Shaping a nanobody against a Helicobacter saguini DUF448 protein

The target is the DUF448 domain-containing protein of Helicobacter saguini, possibly just one domain of it: MRTCIACRKKELQKSLIRLKIEKKIRLYNGFGRSFYLCKECLNSDNSLKSLKKIAKSNDVSEQLKEIREICQQL

The starting nanobody, numbered sequentially along its chain, is: QVQLVESGGGLVQAGGSLRLSCAASGFEGQKPIYWWYRQAPGKEREWVAAIESNGQKTWYADSVKGRFTISRDNAKNTVYLQMNSLKPEDTAVYYCNVIRHKHGYQYEYYWGQGTQVTVSA

This is the structural model for those sequences.
């Protein structure tokens, strides 16, 4: 069980996407600090406030769109 | 078993070119995305470029756009990074990284050993 950083719900790890900060939000790559986001928060505006603080960025919506696109290709 | 082997690094003068290779095995029947990262001394590893398995989409970090080109040869399961107009700031160990989907939001992560690129003034 892991906690979604945006909505704070606890879910099975397989139901959460693992991300990291490398100048912007990126899919986790196997090393370094990471955080988890649930499917609902990845696909909605619910997470923007929390993620803007974590990423120190105002373009989080665009960053999440890129993450969603990458996940669809995998 | 997944294996990634980088090659093609070396010493080059500023303005020069190098071509890096990442030979991959163990991904039959899968659609991985290939990533190039680099790590300069005393700095964190940073993303450089990515290419999807079919080669149709590519992405670049702003610092390398217009100078670096990522490509792949599906017959050889090899991904390339063509680095042109090299600058001393490009000096780093370059790593190949593959992210493979497992199920749901579970992913497997594979890294090569790295290849050194040194760009002299």
């Amino acid at each position: 069980m892991r906690t979604c950083i945006a909505c704070r719900k606890k879910e099975l790890q397989k139901s959460l996407i693992r991300l990291k900060i490398e100048k912007k939000i990126r899919l986790y790559n196997g090393f370094g600090r990471s955080f988890y986001l649930c499917k609902e928060c990845l696909n909605s505006d619910n997470s923007l406030k929390s993620l803007k603080k974590i990423a120190k960025s105002n373009d989080v919506s665009e960053q999440l769109k890129e993450i969603r696109e990458i996940c669809q290709q995998l | 078993q997944v294996q990634l082997v980088e090659s093609g690094g070396g010493l080059v003068q500023a303005g020069g070119s190098l071509r890096l290779s990442c030979a991959a095995s163990g991904f039959e029947g899968q659609k991985p995305i290939y990533w190039w990262y680099r790590q300069a001394p005393g700095k964190e590893r940073e993303w450089v470029a990515a290419i999807e398995s079919n080669g149709q989409k590519t992405w670049y970090a702003d610092s390398v756009k217009g100078r670096f080109t990522i490509s792949r040869d599906n017959a050889k399961n090899t991904v390339y990074l063509q680095m042109n107009s090299l600058k001393p700031e490009d000096t780093a160990v370059y790593y190949c990284n593959v992210i493979r989907h497992k199920h749901g939001y579970q992913y497997e992560y594979y890294w090569g050993q790295g290849t050194q690129v040194t760009v002299s003034a």

All structures and effects here come from computed predictions, not measurements.

1. What do I33L, H103R, Y105F and Y109K do to the starting nanobody, our template? In CDR1, I33 touches target I70, Q73 and L74. In CDR3, H103 has no stable partner, Y105 meets target K14–I17 and K39, and Y109 covers target Y28–G30. The combination is predicted to be severely damaging. No reliable pose emerges, so no single replacement can be blamed.

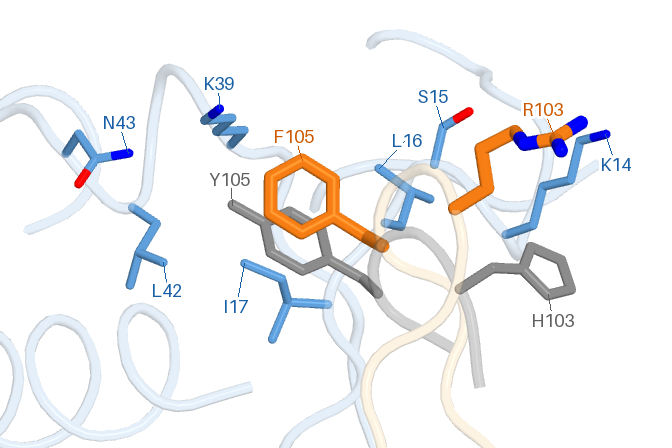
Y105F and H103R near target K14–I17 and K39, with old side chains gray, new ones orange and target residues blue. Each close-up shows one of several predicted models, with close polar atoms joined by dashes; only those that persist from model to model count as bonds in the text.

2. How do E52N and H101R fare? E52 in CDR2 rests against target Q73, and H101 in CDR3 against target L74. The pair is predicted to be tolerated. N52 hydrogen-bonds to Q73, and R101 to the target backbone at C71 and L74, but with no net gain the template stays.

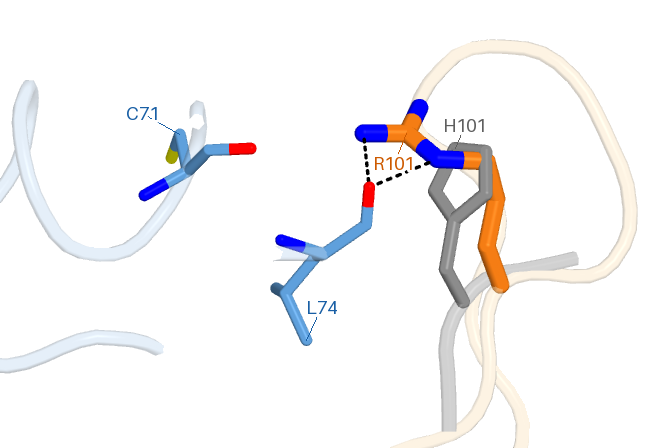
H101R beside target C71 and L74.

3. What about Q30S and Q106L? Q30 in CDR1 has no lasting contact, while Q106 in CDR3 leans on target K14. This design is predicted to be advantageous and becomes the template. S30 remains unengaged, but L106 reaches target Q13 as well as K14, perhaps because leucine suits the nonpolar stems of their side chains.

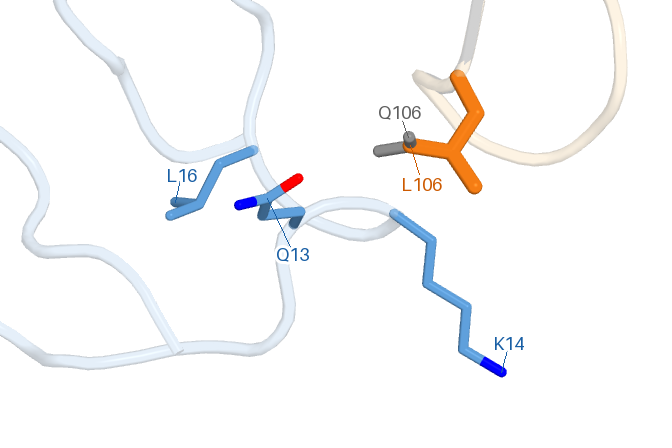
Q106L with target Q13, K14 and L16.

4. What happens with the aromatic replacements K31F, K57Y, H103Y and Y105W? K31 grazes target Q73 and L74, K57 forms a salt bridge with target E69, H103 now touches target K14, and Y105 lies along target K14–I17. Together they are predicted to be damaging. W105 reaches target L42 and C71 but leaves S15 and K39, while Y57 trades the salt bridge for contact with Q73. Either loss could contribute.

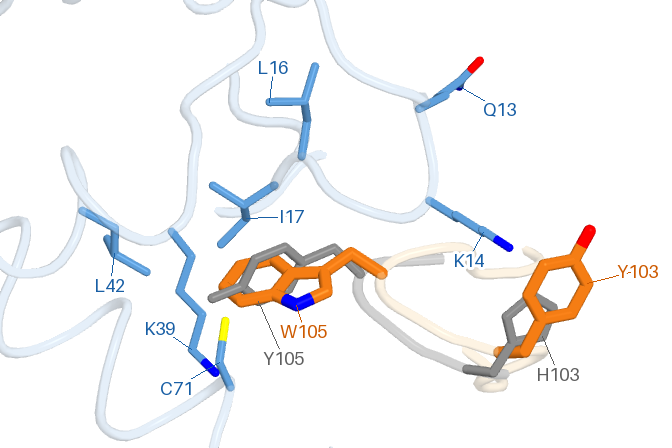
Y105W and H103Y near target K14, I17, L42 and C71.

5. What follows from Y34M and Y105L? Y34 in CDR1 has no steady partner, whereas Y105 shares a backbone hydrogen bond with target K14 and touches S15–I17 and K39. The result is predicted to be damaging. M34 makes no stable contact, and L105 keeps the bond but misses K39, a possible cost of its shorter reach in this pose.

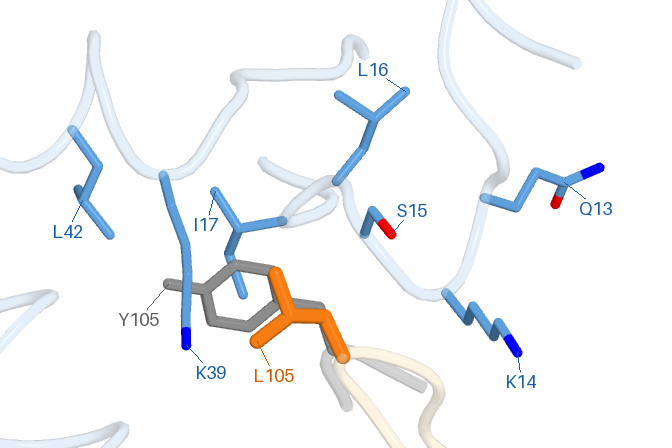
Y105L with target K14–I17 and K39.

6. How does CDR3 respond to Y105V, L106W and Y107F? The old residues contact target K14–I17 and K39, Q13 and K14, and L74, respectively. Changing all three is predicted to be damaging. The pose becomes uncertain, leaving no contacts to explain why.

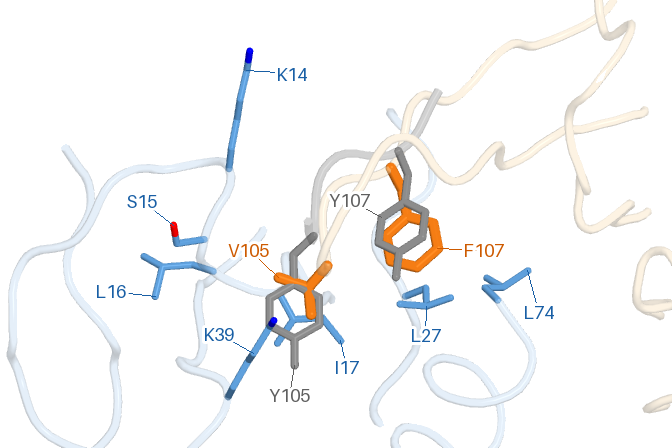
Y105V and Y107F near target K14–I17 and L74.

7. What if E52N accompanies Y105F? E52 touches target Q73, and Y105 sits against target K14–I17 and K39. Both together are predicted to be tolerated, and the template is unchanged. N52 again bonds to Q73, though binder K57 loses its salt bridge. F105 keeps the tyrosine's contacts, suggesting the hydroxyl is dispensable.

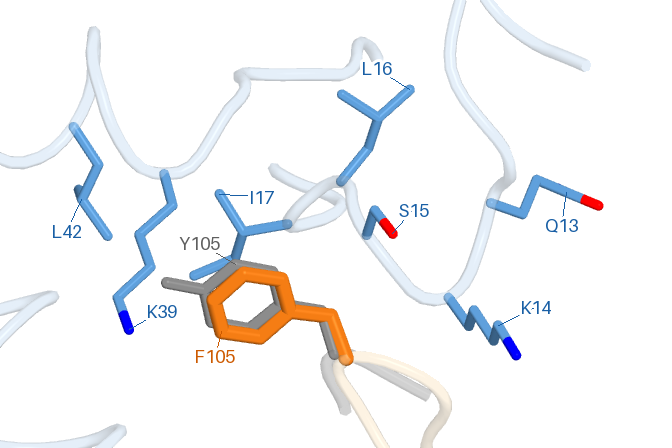
Y105F with target K14–I17 and K39.

8. What do G104F and Y105E bring? G104 in CDR3 only brushes target K14, next to Y105's backbone bond with that residue. This pair is predicted to be severely damaging, and no trustworthy pose is found. Losing glycine's flexibility or placing a charge against target L16 and I17 might be responsible.

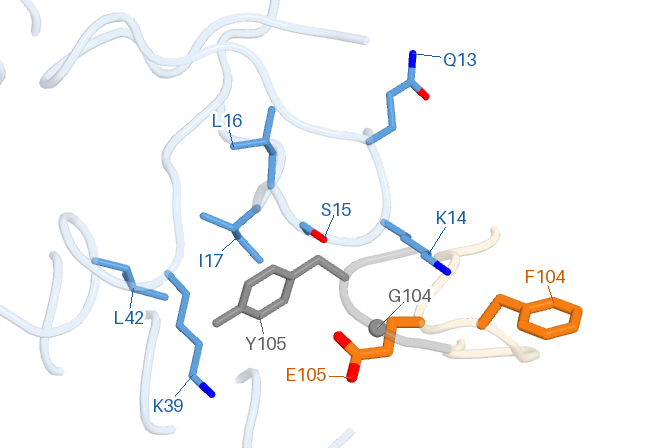
Y105E and G104F, overlaid on the earlier design's pose, near target K14–I17 and K39.

9. How do E52N, Q56N, I99M and Y105L combine? In CDR2, E52 touches target Q73 and Q56 has no regular partner. In CDR3, I99 meets target L27 and N29, and Y105 meets target K14–I17 and K39. The set is predicted to be advantageous, and all four enter the template. N52 bonds to Q73, N56 grazes it, M99 retains L27, and binder W35 gains contact with L27. Unlike in design 5, L105 reaches K39, so leucine's fit seems to depend on context.

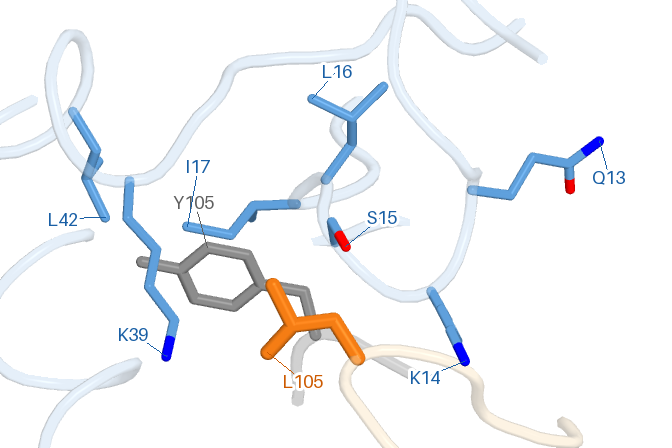
Y105L with target K14–I17 and K39.

10. What comes of R100K, H101R and E108D? None of these CDR3 residues has a steady target contact in the template. The trio is predicted to be advantageous and is carried forward. Of the three, only R101 engages, hydrogen-bonding to the backbone of target L74. Arginine's reach may help here, although a similar bond brought no gain in design 2.

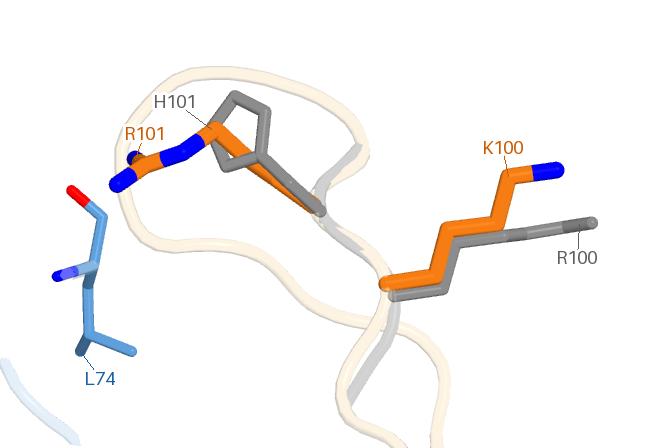
H101R and R100K near target L74.

11. What about I33V and Y34M in CDR1? I33 rests on target Q73 and L74, while Y34 has no stable partner. These replacements are predicted to be advantageous and join the template. V33 keeps the same partners and M34 gains none, so the contacts do not explain the improvement.

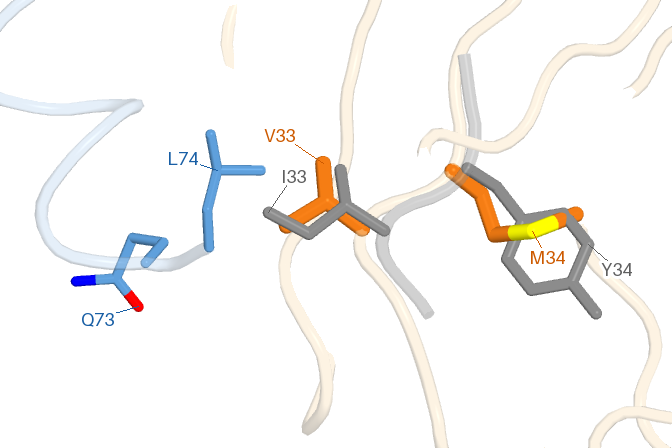
I33V and Y34M near target Q73 and L74.

12. How do R101F and Y107F fare? Both old residues meet target L74, R101 through a hydrogen bond and Y107 through packing. The change is predicted to be damaging. F107 still touches L74, but F101 cannot hydrogen-bond and disengages. The lost bond or the missing tyrosine hydroxyl may matter.

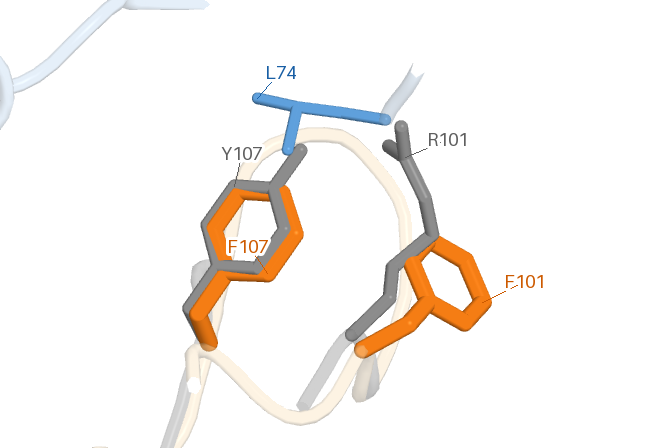
Y107F and R101F near target L74.

13. What happens with Y107I and Y109F? Y107 lies against target L74, and Y109 against target Y28–G30. This design is predicted to be damaging. F109 keeps its partners, but I107 hardly reaches L74 and binder R101 loses its bond there. Isoleucine may be too short to replace the ring.

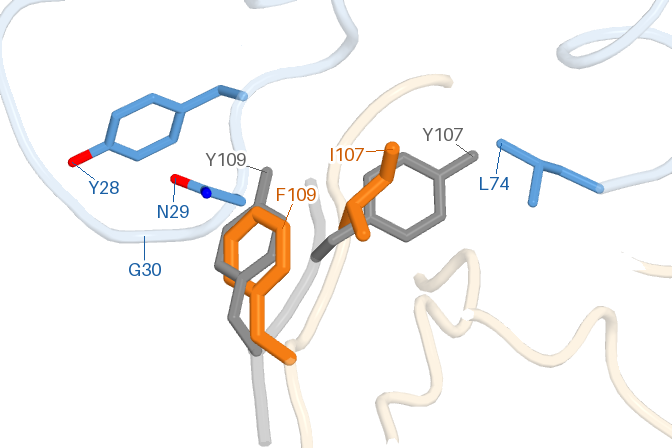
Y109F and Y107I with target Y28–G30 and L74.

14. What do R101K, L106R and Y109W do? R101 bonds to target L74, L106 touches target Q13 and K14, and Y109 covers target Y28–G30. The combination is predicted to be severely damaging. W109 adds a bond to Y28's backbone, but binder W111 loses its bond to N29. K101 disengages, and R106 gives up Q13 while bringing positive charge near K14, plausibly a poor match.

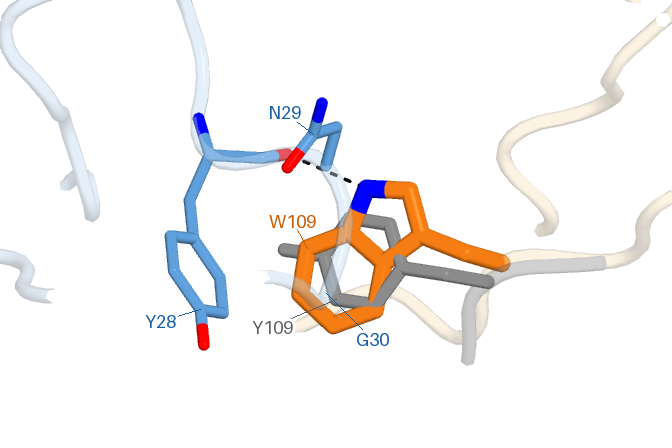
Y109W with target Y28–G30.

15. What if the reversions M99I and L105Y come with Y107L? M99 touches target L27, L105 target K14–I17 and K39, and Y107 target L74. Together they are predicted to be severely damaging. Y105 keeps its backbone bond but no longer packs against K14 or K39, while I99 adds N29 and L107 adds L27. These mixed changes do not readily explain so large a drop.

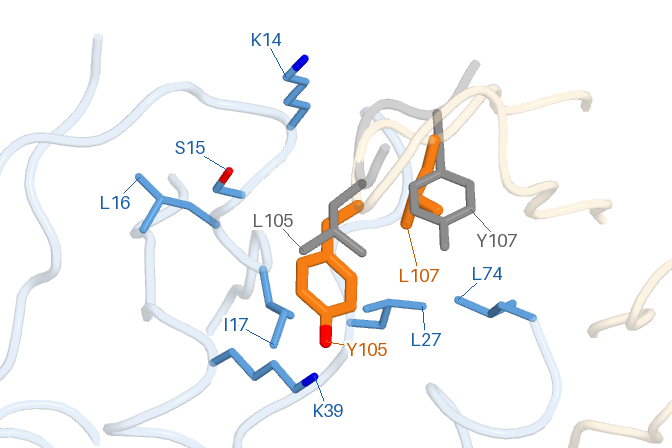
L105Y and Y107L near target K14–I17, L27, K39 and L74.

16. What is the effect of E28T in CDR1 and S53G in CDR2? Neither old residue has a lasting target contact. The pair is predicted to be tolerated, leaving the template as it is. The new residues also stay unengaged, which probably explains the neutral result.

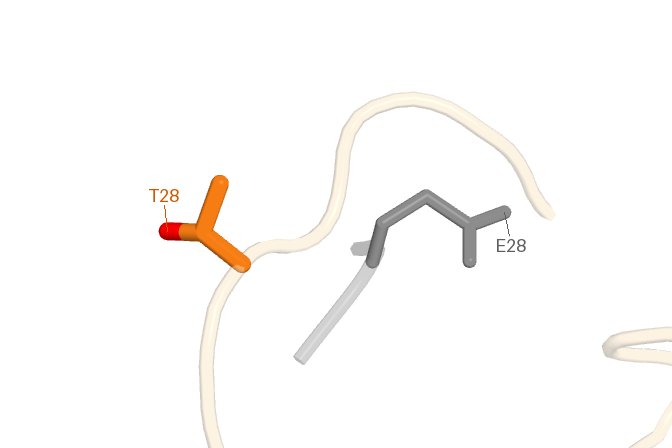
E28T, with no target residue close enough to draw.

17. How do K57G, N97A and R101Y combine? K57 now rests on target Q73, N97 in CDR3 skims target N29, and R101 bonds to target L74. The outcome is predicted to be severely damaging. G57 and A97 lose contact, and Y101 packs against target L27 and L74. Binder M99 leaves L27 and L105 leaves I17 and K39, suggesting that CDR3 shifts.

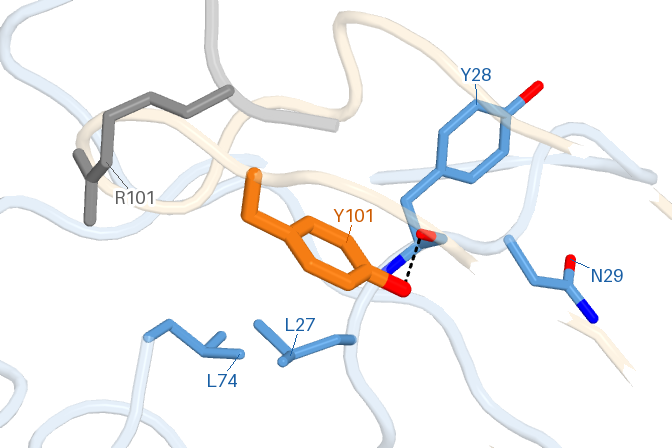
R101Y near target L27 and L74.

18. What about N52Y and R101T? N52 hydrogen-bonds to target Q73, and R101 to target L74. These replacements are predicted to be severely damaging. T101 disengages, while Y52 bonds to the target backbone at E69 and I70. Binder V33 and K57 lose Q73, and W59 loses its bond to E69, so the bulky ring may disturb its neighbors despite new polar contacts.

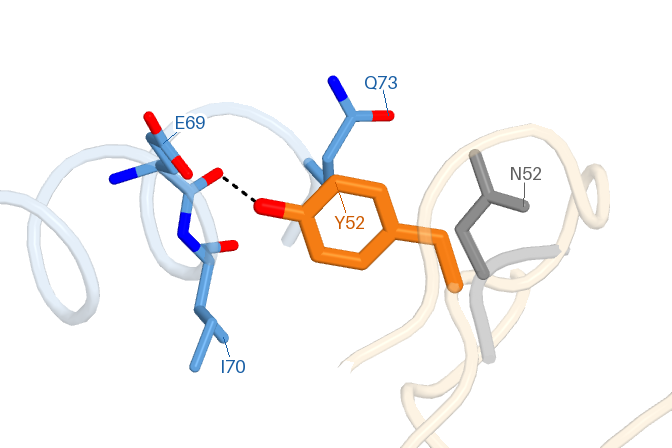
N52Y with target E69, I70 and Q73.

19. What follows from R101S, H103R and Y109W? The old residues meet target L74, K14 and Y28–G30, respectively. This set is predicted to be tolerated and is not adopted. S101 loses the bond and R103 puts like charge near K14, but W109 bonds to Y28's backbone and may compensate. Arginine at 101 thus appears dispensable in some settings, and Y109W alone is unlikely to explain design 14.

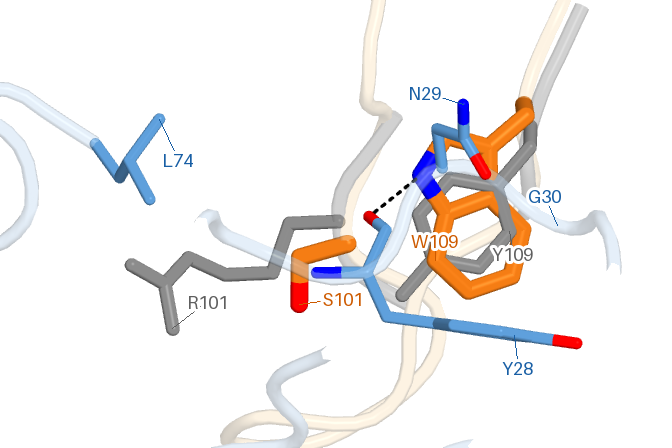
Y109W and R101S near target Y28–G30 and L74.

The best is design 11, which carries Q30S, I33V, Y34M, E52N, Q56N, I99M, R100K, H101R, Y105L, Q106L and E108D. It has a confidently modelled interface and is predicted to be far better than the start: QVQLVESGGGLVQAGGSLRLSCAASGFEGSKPVMWWYRQAPGKEREWVAAINSNGNKTWYADSVKGRFTISRDNAKNTVYLQMNSLKPEDTAVYYCNVMKRKHGLLYDYYWGQGTQVTVSA

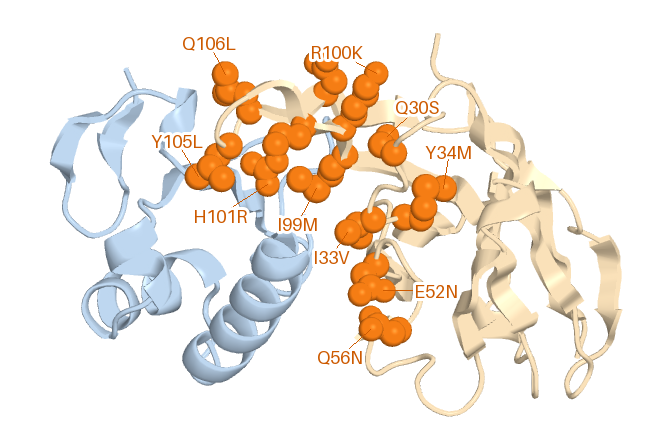
The final complex, with the target pale blue, the binder pale orange and side chains that differ from the start as orange spheres.

What does this target want? Along target Q13–I17, the predictions favor a backbone bond from binder position 105 to K14, with leucines at 105 and 106. Tyrosine and phenylalanine also fit 105 in earlier templates. Across target L27–F31, they favor nonpolar and aromatic cover from binder W35, Y37, M99, Y109 and W111. At the target's E69–L74 end, they favor a compact V33, a small hydrogen-bonding N52, the rings of W59 and Y107, and usually arginine at 101. Framework residues E46 and D62 add salt bridges to target K23 and K24.

The predictions disfavor designs with charge at 105, 106 or 109, bulk at 52 or 104, or replacements of K57 or Y107. Because the replacements came in groups, each of these warnings is an inference, and an extra contact alone does not promise a better design.